Side-chain substitutions in a minibinder against a cyclic nucleotide-binding domain

The target was a cyclic nucleotide-binding domain-containing protein from Hyphomicrobiales.

Target sequence: MNRLTFRKGETISQRDTALTSLMIGRSGVVAIDERDDNETLELSRLAPGDFFGERGVLLGALEFADYRALTAAVIYEVPKDKIAQIMRERPAIAEELALLLDNRTRAEEALHRDDHPHASAHQLALSKRIRQLSMV

Starting binder sequence: MSRRRGYNPDYYNAMVKFDRAVRKFPKGSPKRRKFLYAFRKAIRKLNDGEMTIEEAVEVIEKLAEELKKLQ

Folding the sequences together gives this model.
Amino acid sequence: MNRLTFRKGETISQRDTALTSLMIGRSGVVAIDERDDNETLELSRLAPGDFFGERGVLLGALEFADYRALTAAVIYEVPKDKIAQIMRERPAIAEELALLLDNRTRAEEALHRDDHPHASAHQLALSKRIRQLSMV
Amino acid sequence: MSRRRGYNPDYYNAMVKFDRAVRKFPKGSPKRRKFLYAFRKAIRKLNDGEMTIEEAVEVIEKLAEELKKLQ
Repeated sequence: MNRLTFRKGETISQRDTALTSLMIGRSGVVAIDERDDNETLELSRLAPGDFFGERGVLLGALEFADYRALTAAVIYEVPKDKIAQIMRERPAIAEELALLLDNRTRAEEALHRDDHPHASAHQLALSKRIRQLSMV
Repeated sequence: MSRRRGYNPDYYNAMVKFDRAVRKFPKGSPKRRKFLYAFRKAIRKLNDGEMTIEEAVEVIEKLAEELKKLQ
């Protein structure tokens, strides 16, 4: 797990990146931006305790937006190979994280099945994939 | 309980649906520009308080559905 720091205004990750780490806000506010060509529009904000990167980690999917430090921010970066270790060592944390991811991913899984029929046959719900990691 | 930006499953999923649909059109194409303009207009109304998040979800999902019909 890595502790990353960002100054106000810095880009944390760019659209069209397949993140390989779960990114967990420790402090500060993160803006989620739509950027096409030279225009930028804030879509949403993440507060401390919120996370992103789960689509890349679990599905290999590209991020649909930029993530920018709206304030000075600290992010905990958890590489996907470290997620399995955490899930094995802390089962209660694994269940809480799986619940949070499940709330985010229900409709994404439906969208993924619609766009990728073979993927739905080979892919599990994000929460189920997280729980499977903790059972190892 | 204050309104949460950045965590609303329907809003997140609507944005993902729209992004997947719009990517199937070439950058700079007239259809892509038209739908991005409409998408951005809805987001600006949401940010300005002229639209609720539920209304924004409905608009964005409709835009994504219309794009899928045009593939």

All structures and binding effects described here were computed, and would need to be confirmed by experiment.

1. When R40M was modeled in the binder's second helix, the complex was strongly destabilized. The arginine had formed salt bridges with target E34 and E39, hydrogen-bonded to the E39 backbone and lain against target L41. The mutant could not be placed reliably on the target. Methionine keeps a long side chain but has no charge or hydrogen-bond donor, which suggested that this acidic patch needed arginine's guanidinium group.

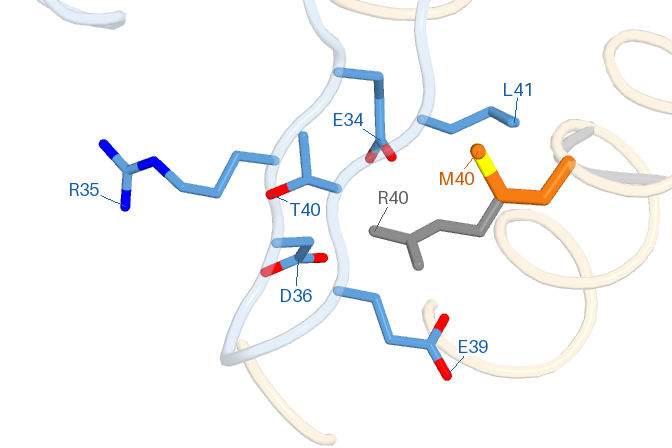
R40M overlaid on the earlier pose near target E34, E39 and L41, with the old side chain gray, the new one orange and target residues blue. Here and below, any dashes link polar atoms that lie close in one sampled model; a bond that most other predictions lack is treated as absent in the text.

2. The substitution S2P, in the binder's N-terminal loop, left the predicted interaction essentially undisturbed. Neither serine nor proline made a lasting contact with the target. Binder V16 lost its contact with target L111 at no evident cost, and the starting design was retained.

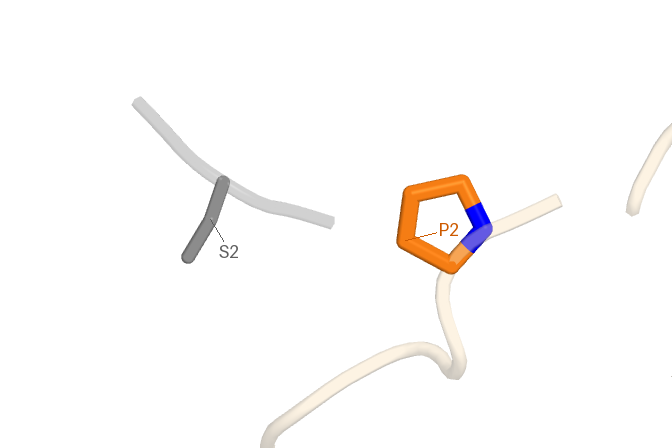
S2P with the old binder overlaid on the new pose, and no target residue near enough to be drawn.

3. The next mutant carried N13F in the first helix, and its predicted affinity was about the same. Phenylalanine rested against target A107 and L111, as asparagine had, while binder Y12 gained contact with target R104. A larger hydrophobic group apparently added little here, and it was not kept.

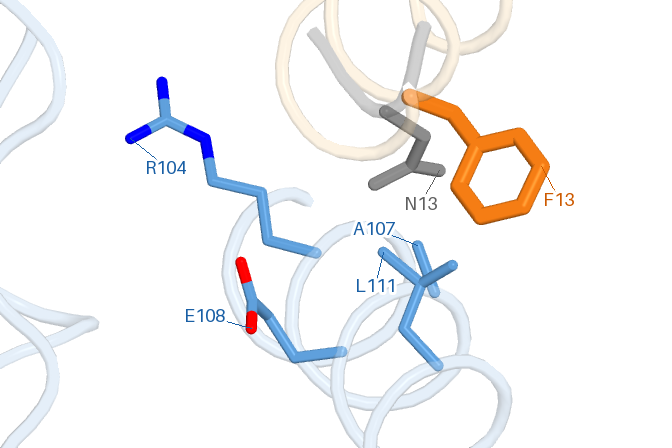
N13F beside target R104, A107, E108 and L111.

4. With Y7E, Y11I, Y12D and R32V in place, the binder was predicted to fall far short of the best design so far. Binder Y7 had contacted target R104, Y11 had hydrogen-bonded to the target L43 backbone, Y12 had leaned on target F64, and R32 had paired with target D36. No dependable binding arrangement emerged. Removing so much aromatic surface was a plausible cause, although the substitutions could not be judged separately.

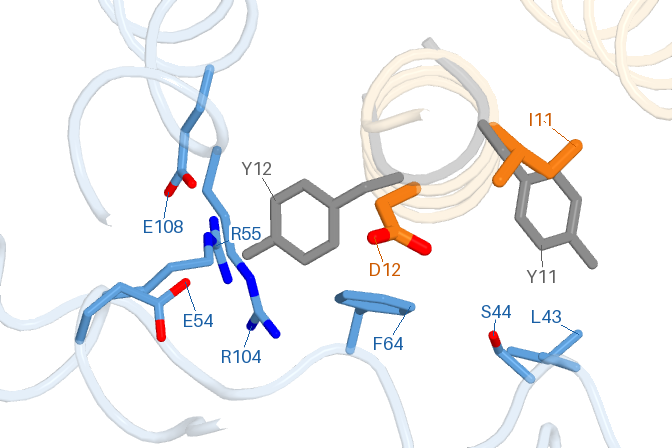
Y12D and Y11I overlaid on the earlier pose near target L43, F64 and R104.

5. The computed binding of the mutant combining R4F, R23M, F39M and R44K paralleled that of the best design so far. In the binder's loop, F4 traded a salt bridge with target D50 for contact with target R45 and A47. In the first helix, M23 gave up pairing with target D16 but removed a positive charge near target R15. In the second, M39 kept target E34 but lost L43, and K44 settled against target L41. Gains and losses may have canceled, and none of these substitutions was carried forward.

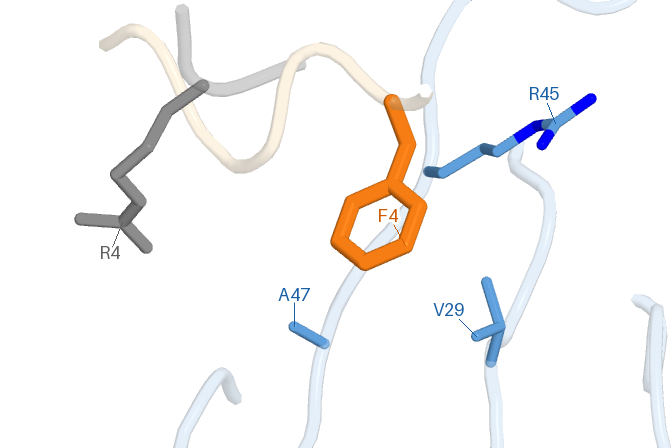
R4F near target R45 and A47, with the old binder overlaid on the new pose.

6. In models of the complex, the mutant with D19N, R23K and R40K bound far less favorably than the best design so far. Binder D19 had paired with target R15, R23 with target D16, and R40 with target E34 and E39. The mutant's position on the target was uncertain. Although each substitution was conservative, asparagine drops a charge and lysine cannot reproduce arginine's broad, planar hydrogen bonding. The result agreed with the sensitivity of position 40 without isolating it.

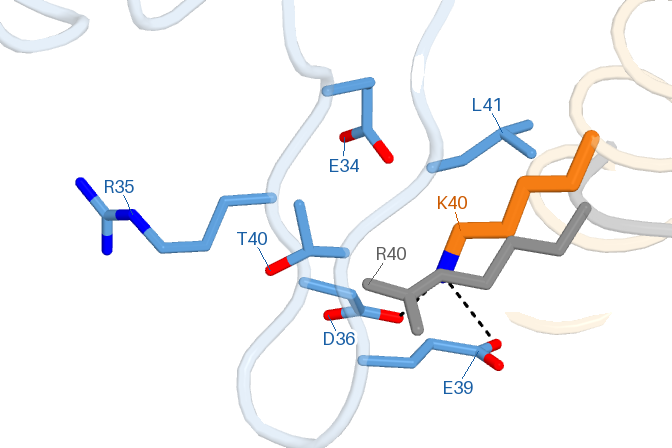
R40K near target E34, D36, E39 and L41.

7. When Y7W, M15Q and R23N were modeled together, the complex was destabilized. Binder W7 still contacted target R104, and Q15 still lay against target L43 and F64, but it now set a polar amide against that hydrophobic pair. Binder N23 lost the salt bridge with target D16 and only grazed target R15. Because the mutant containing R23M had lost the same bridge without a net penalty, position 7 or 15 was perhaps the likelier cause.

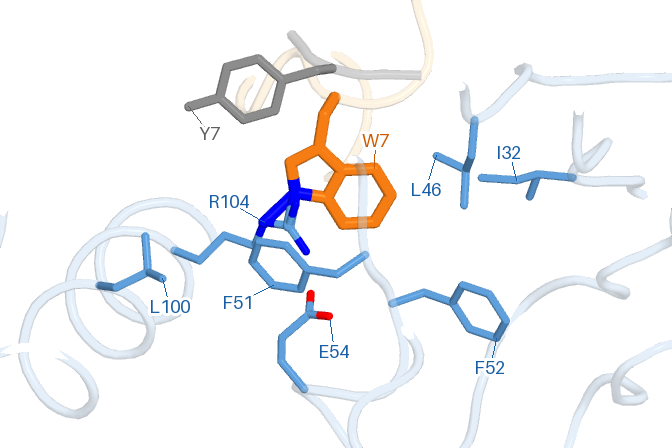
Y7W among target L46, E54, L100 and R104.

8. Owing to G6Y, the predicted interaction was reinforced, and this mutant became the best design so far. The loop glycine had offered only backbone hydrogen bonds, to target S44 and R45. Tyrosine instead laid a side chain against target R45, L46 and A47, while binder R5 took over the backbone bond to R45 and binder Y7 gained a hydrogen bond to target R104. The added surface and reseated loop seemingly outweighed the loss of contact between binder V16 and K17 and target L111.

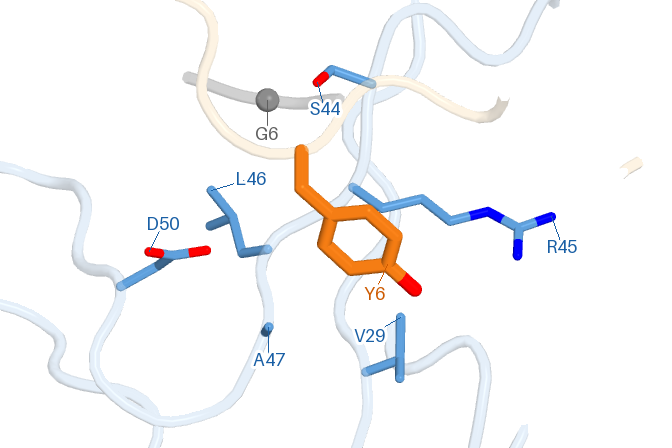
G6Y beside target S44, R45, L46 and A47.

9. P9T, D19Y and R44H were introduced next, and predicted affinity worsened. Binder T9 touched target N103, as proline had. Binder Y19 kept target F64 and reached E34, but gave up the salt bridge with target R15. Binder H44 lost the bridge to target E39 and scarcely reached L41, although binder R40 picked up E39. Weaker charge pairing may have accounted for the decline, and the G6Y design was retained.

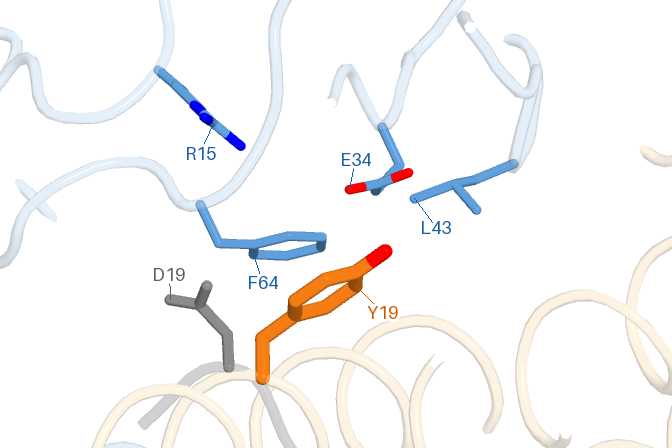
D19Y near target R15, E34, L43 and F64.

10. With R4F, R5K and R44F in place, the binder was predicted to underperform the best design so far by a wide margin. Binder R4 had rested against target R45 despite their like charges, whereas F4 found no stable partner. Binder K5 kept the backbone bond to R45 and added contacts with target E42 and S44. Binder F44 retained target L41 but could not pair with E39. Binder R40 also switched from target D36 to E39, and binder N47 lost its bond to the target E42 backbone. Disruption along the second helix may have contributed, but the contacts did not fully explain so large a drop.

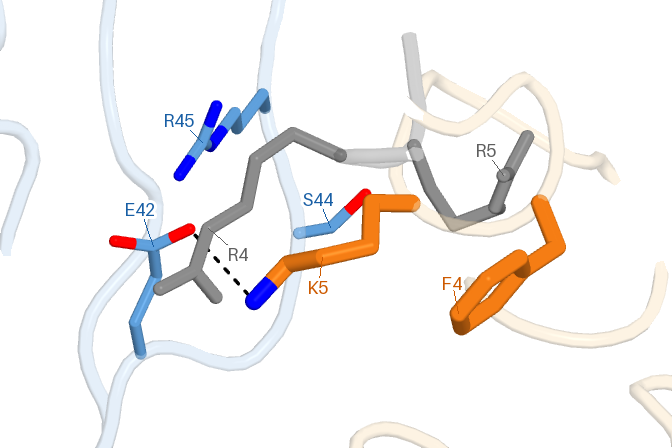
R5K and R4F near target E42, S44 and R45.

11. The modeled binding of the mutant carrying Y7F, R23S and R40P was far poorer than that of the best design so far. It yielded no trustworthy complex. The substitutions removed the hydroxyl of binder Y7, which had hydrogen-bonded to target R104, the pairing of binder R23 with target D16, and that of binder R40 with target E34 and D36. Proline may also have distorted the second helix.

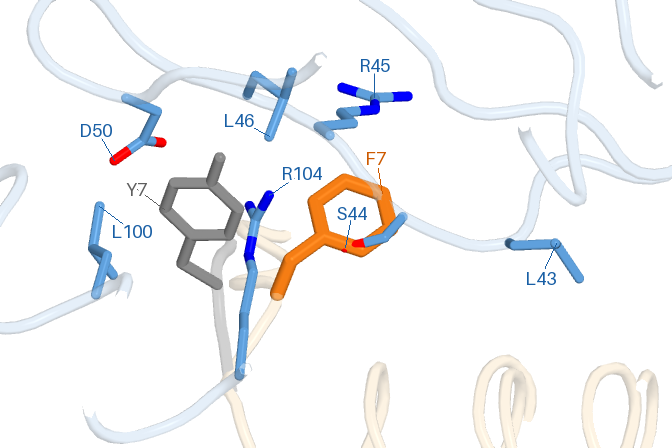
Y7F overlaid on the earlier pose near target L46, D50, L100 and R104.

12. In the computed complex, the mutant with Y12F, D19A and K68A bound much less favorably than the best design so far. Binder Y12 had contacted target F64 and R104, D19 had engaged target R15 and F64, and K68, in the third helix, had no regular partner. The new contacts could not be established reliably. Loss of the tyrosine hydroxyl, the aspartate or both seemed the most likely explanation.

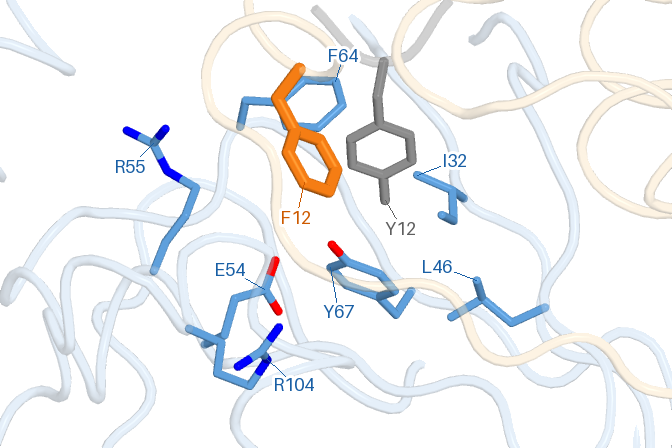
Y12F among target E54, R55, F64 and R104.

13. When Y12V was modeled alone, the complex was severely destabilized. The binder no longer adopted a well-defined position, so this substitution isolated Y12 as a sensitive residue. A short, branched valine presumably could not span target F64 and R104 as the tyrosine had, and it also lacked the hydroxyl.

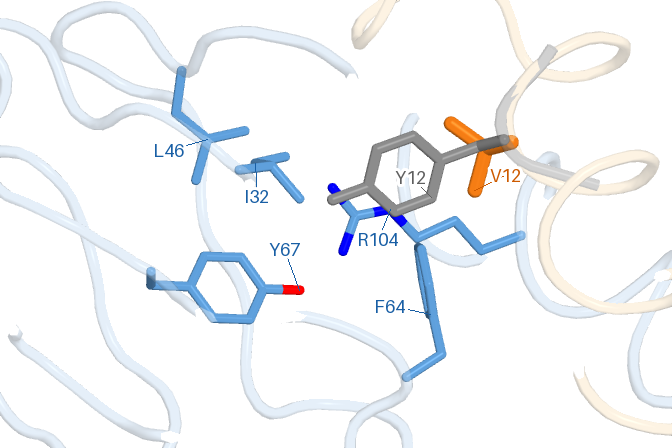
Y12V overlaid on the earlier pose near target L46, F64 and R104.

14. As a result of M1N, R3H and V16I, the predicted interaction was strengthened, and all were carried forward. Binder positions 1 and 3 made no persistent target contact before or after. Binder I16 touched target R55 and F64, as valine had, and its extra carbon may have filled the space better. However, V16I was not tested alone, and binder Y7 lost its hydrogen bond to target R104, so the contacts left the gain largely unexplained.

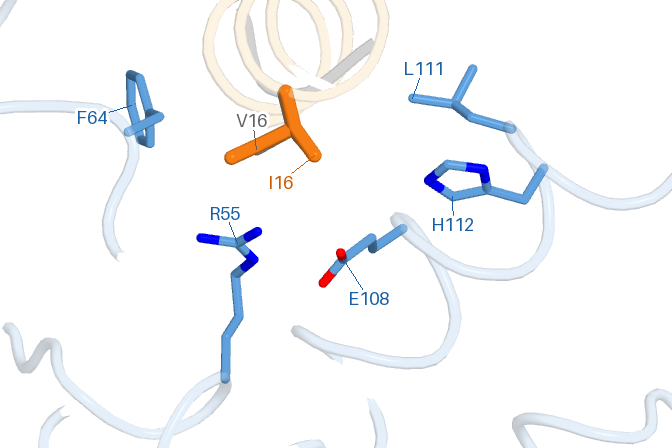
V16I near target R55, F64 and L111.

15. The following mutant combined S2P, Y7R, N13H and K17R, and predicted affinity improved, making it the best design so far. Binder R7 left target R104 to form salt bridges with target D50 and E96 and lie along L100. Binder R17 contacted target L111 more fully than lysine had and paired with D114, while H13 kept L111 but lost A107. The loop also shifted: binder P2 now met target E42, S44 and R45, binder R4 bonded to the backbone of target R45 and P48, and binder Y6 left R45 and L46. The new charge pairs plausibly helped, though no substitution could be credited individually. S2P had been neutral alone, so any contribution from it probably depended on its neighbors.

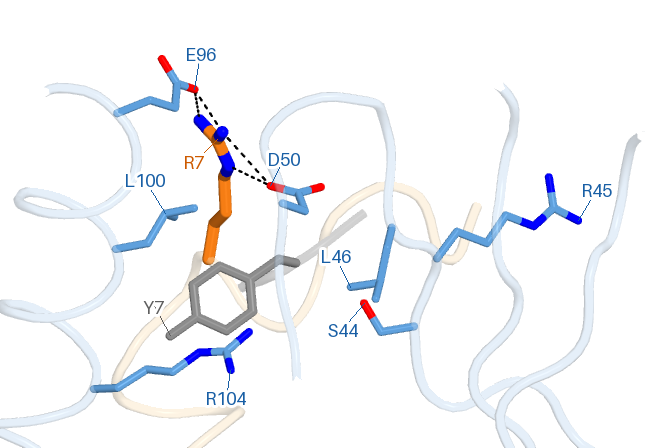
Y7R among target D50, E96, L100 and R104.

16. With Y12F, R23Q and R40Q in place, the binder was expected to bind far more weakly than the best design so far. It could not be positioned with confidence. Phenylalanine lacked the hydroxyl needed for the bond that binder Y12 now made to target E54. The neutral glutamines could not preserve the salt bridges from binder R23 to target D16 or from binder R40 to target E34 and D36. None of these substitutions was kept.

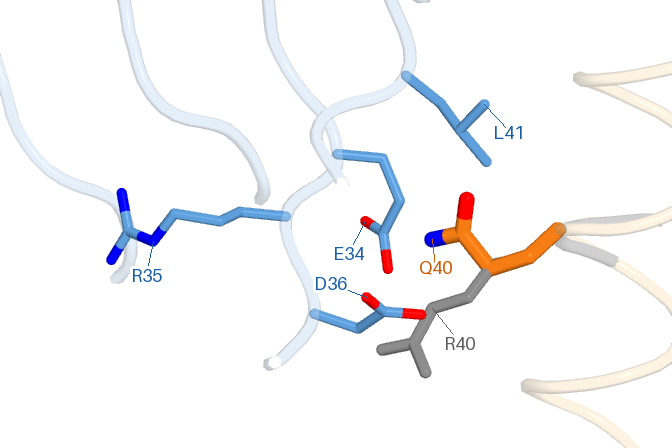
R40Q overlaid on the earlier pose near target E34, D36 and L41.

The best design overall was mutant 15, which carried M1N, S2P, R3H, G6Y, Y7R, N13H, V16I and K17R. Its predicted binding was far better than that of the starting design, and its interface was modeled with confidence.

Final binder sequence: NPHRRYRNPDYYHAMIRFDRAVRKFPKGSPKRRKFLYAFRKAIRKLNDGEMTIEEAVEVIEKLAEELKKLQ

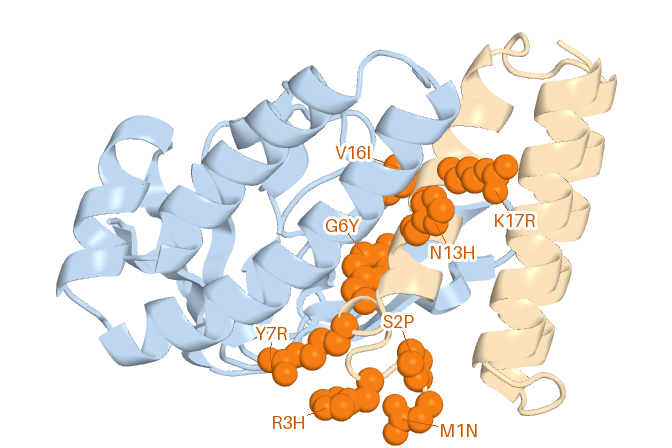
The final complex, with the target pale blue, the binder pale orange and the side chains that differ from the start shown as orange spheres.

The predictions favored, above all, arginine at binder position 40, facing target E34 and D36, and tyrosine at position 12, reaching target E54 and R104. Every mutant that replaced either fared far worse, although only R40M and Y12V were tested alone. They also favored tyrosine over glycine at position 6, where it finally lay against target I32, S44 and F64, within a loop whose backbone bonded to target S44 and R45.

Around these residues, the favored design covered target L41, L43, F64 and L111 with nonpolar side chains, including binder M15, I16, F39 and I43. It met the target's acidic residues with arginines: binder R7 at D50 and E96, R17 at D114, R20 at D115, and R44 at E39. Binder position 13 tolerated varied side chains. On weaker evidence from combined substitutions, the predictions argued against a polar residue at position 15, replacing the aspartate at 19, or removing the positive charge at 44.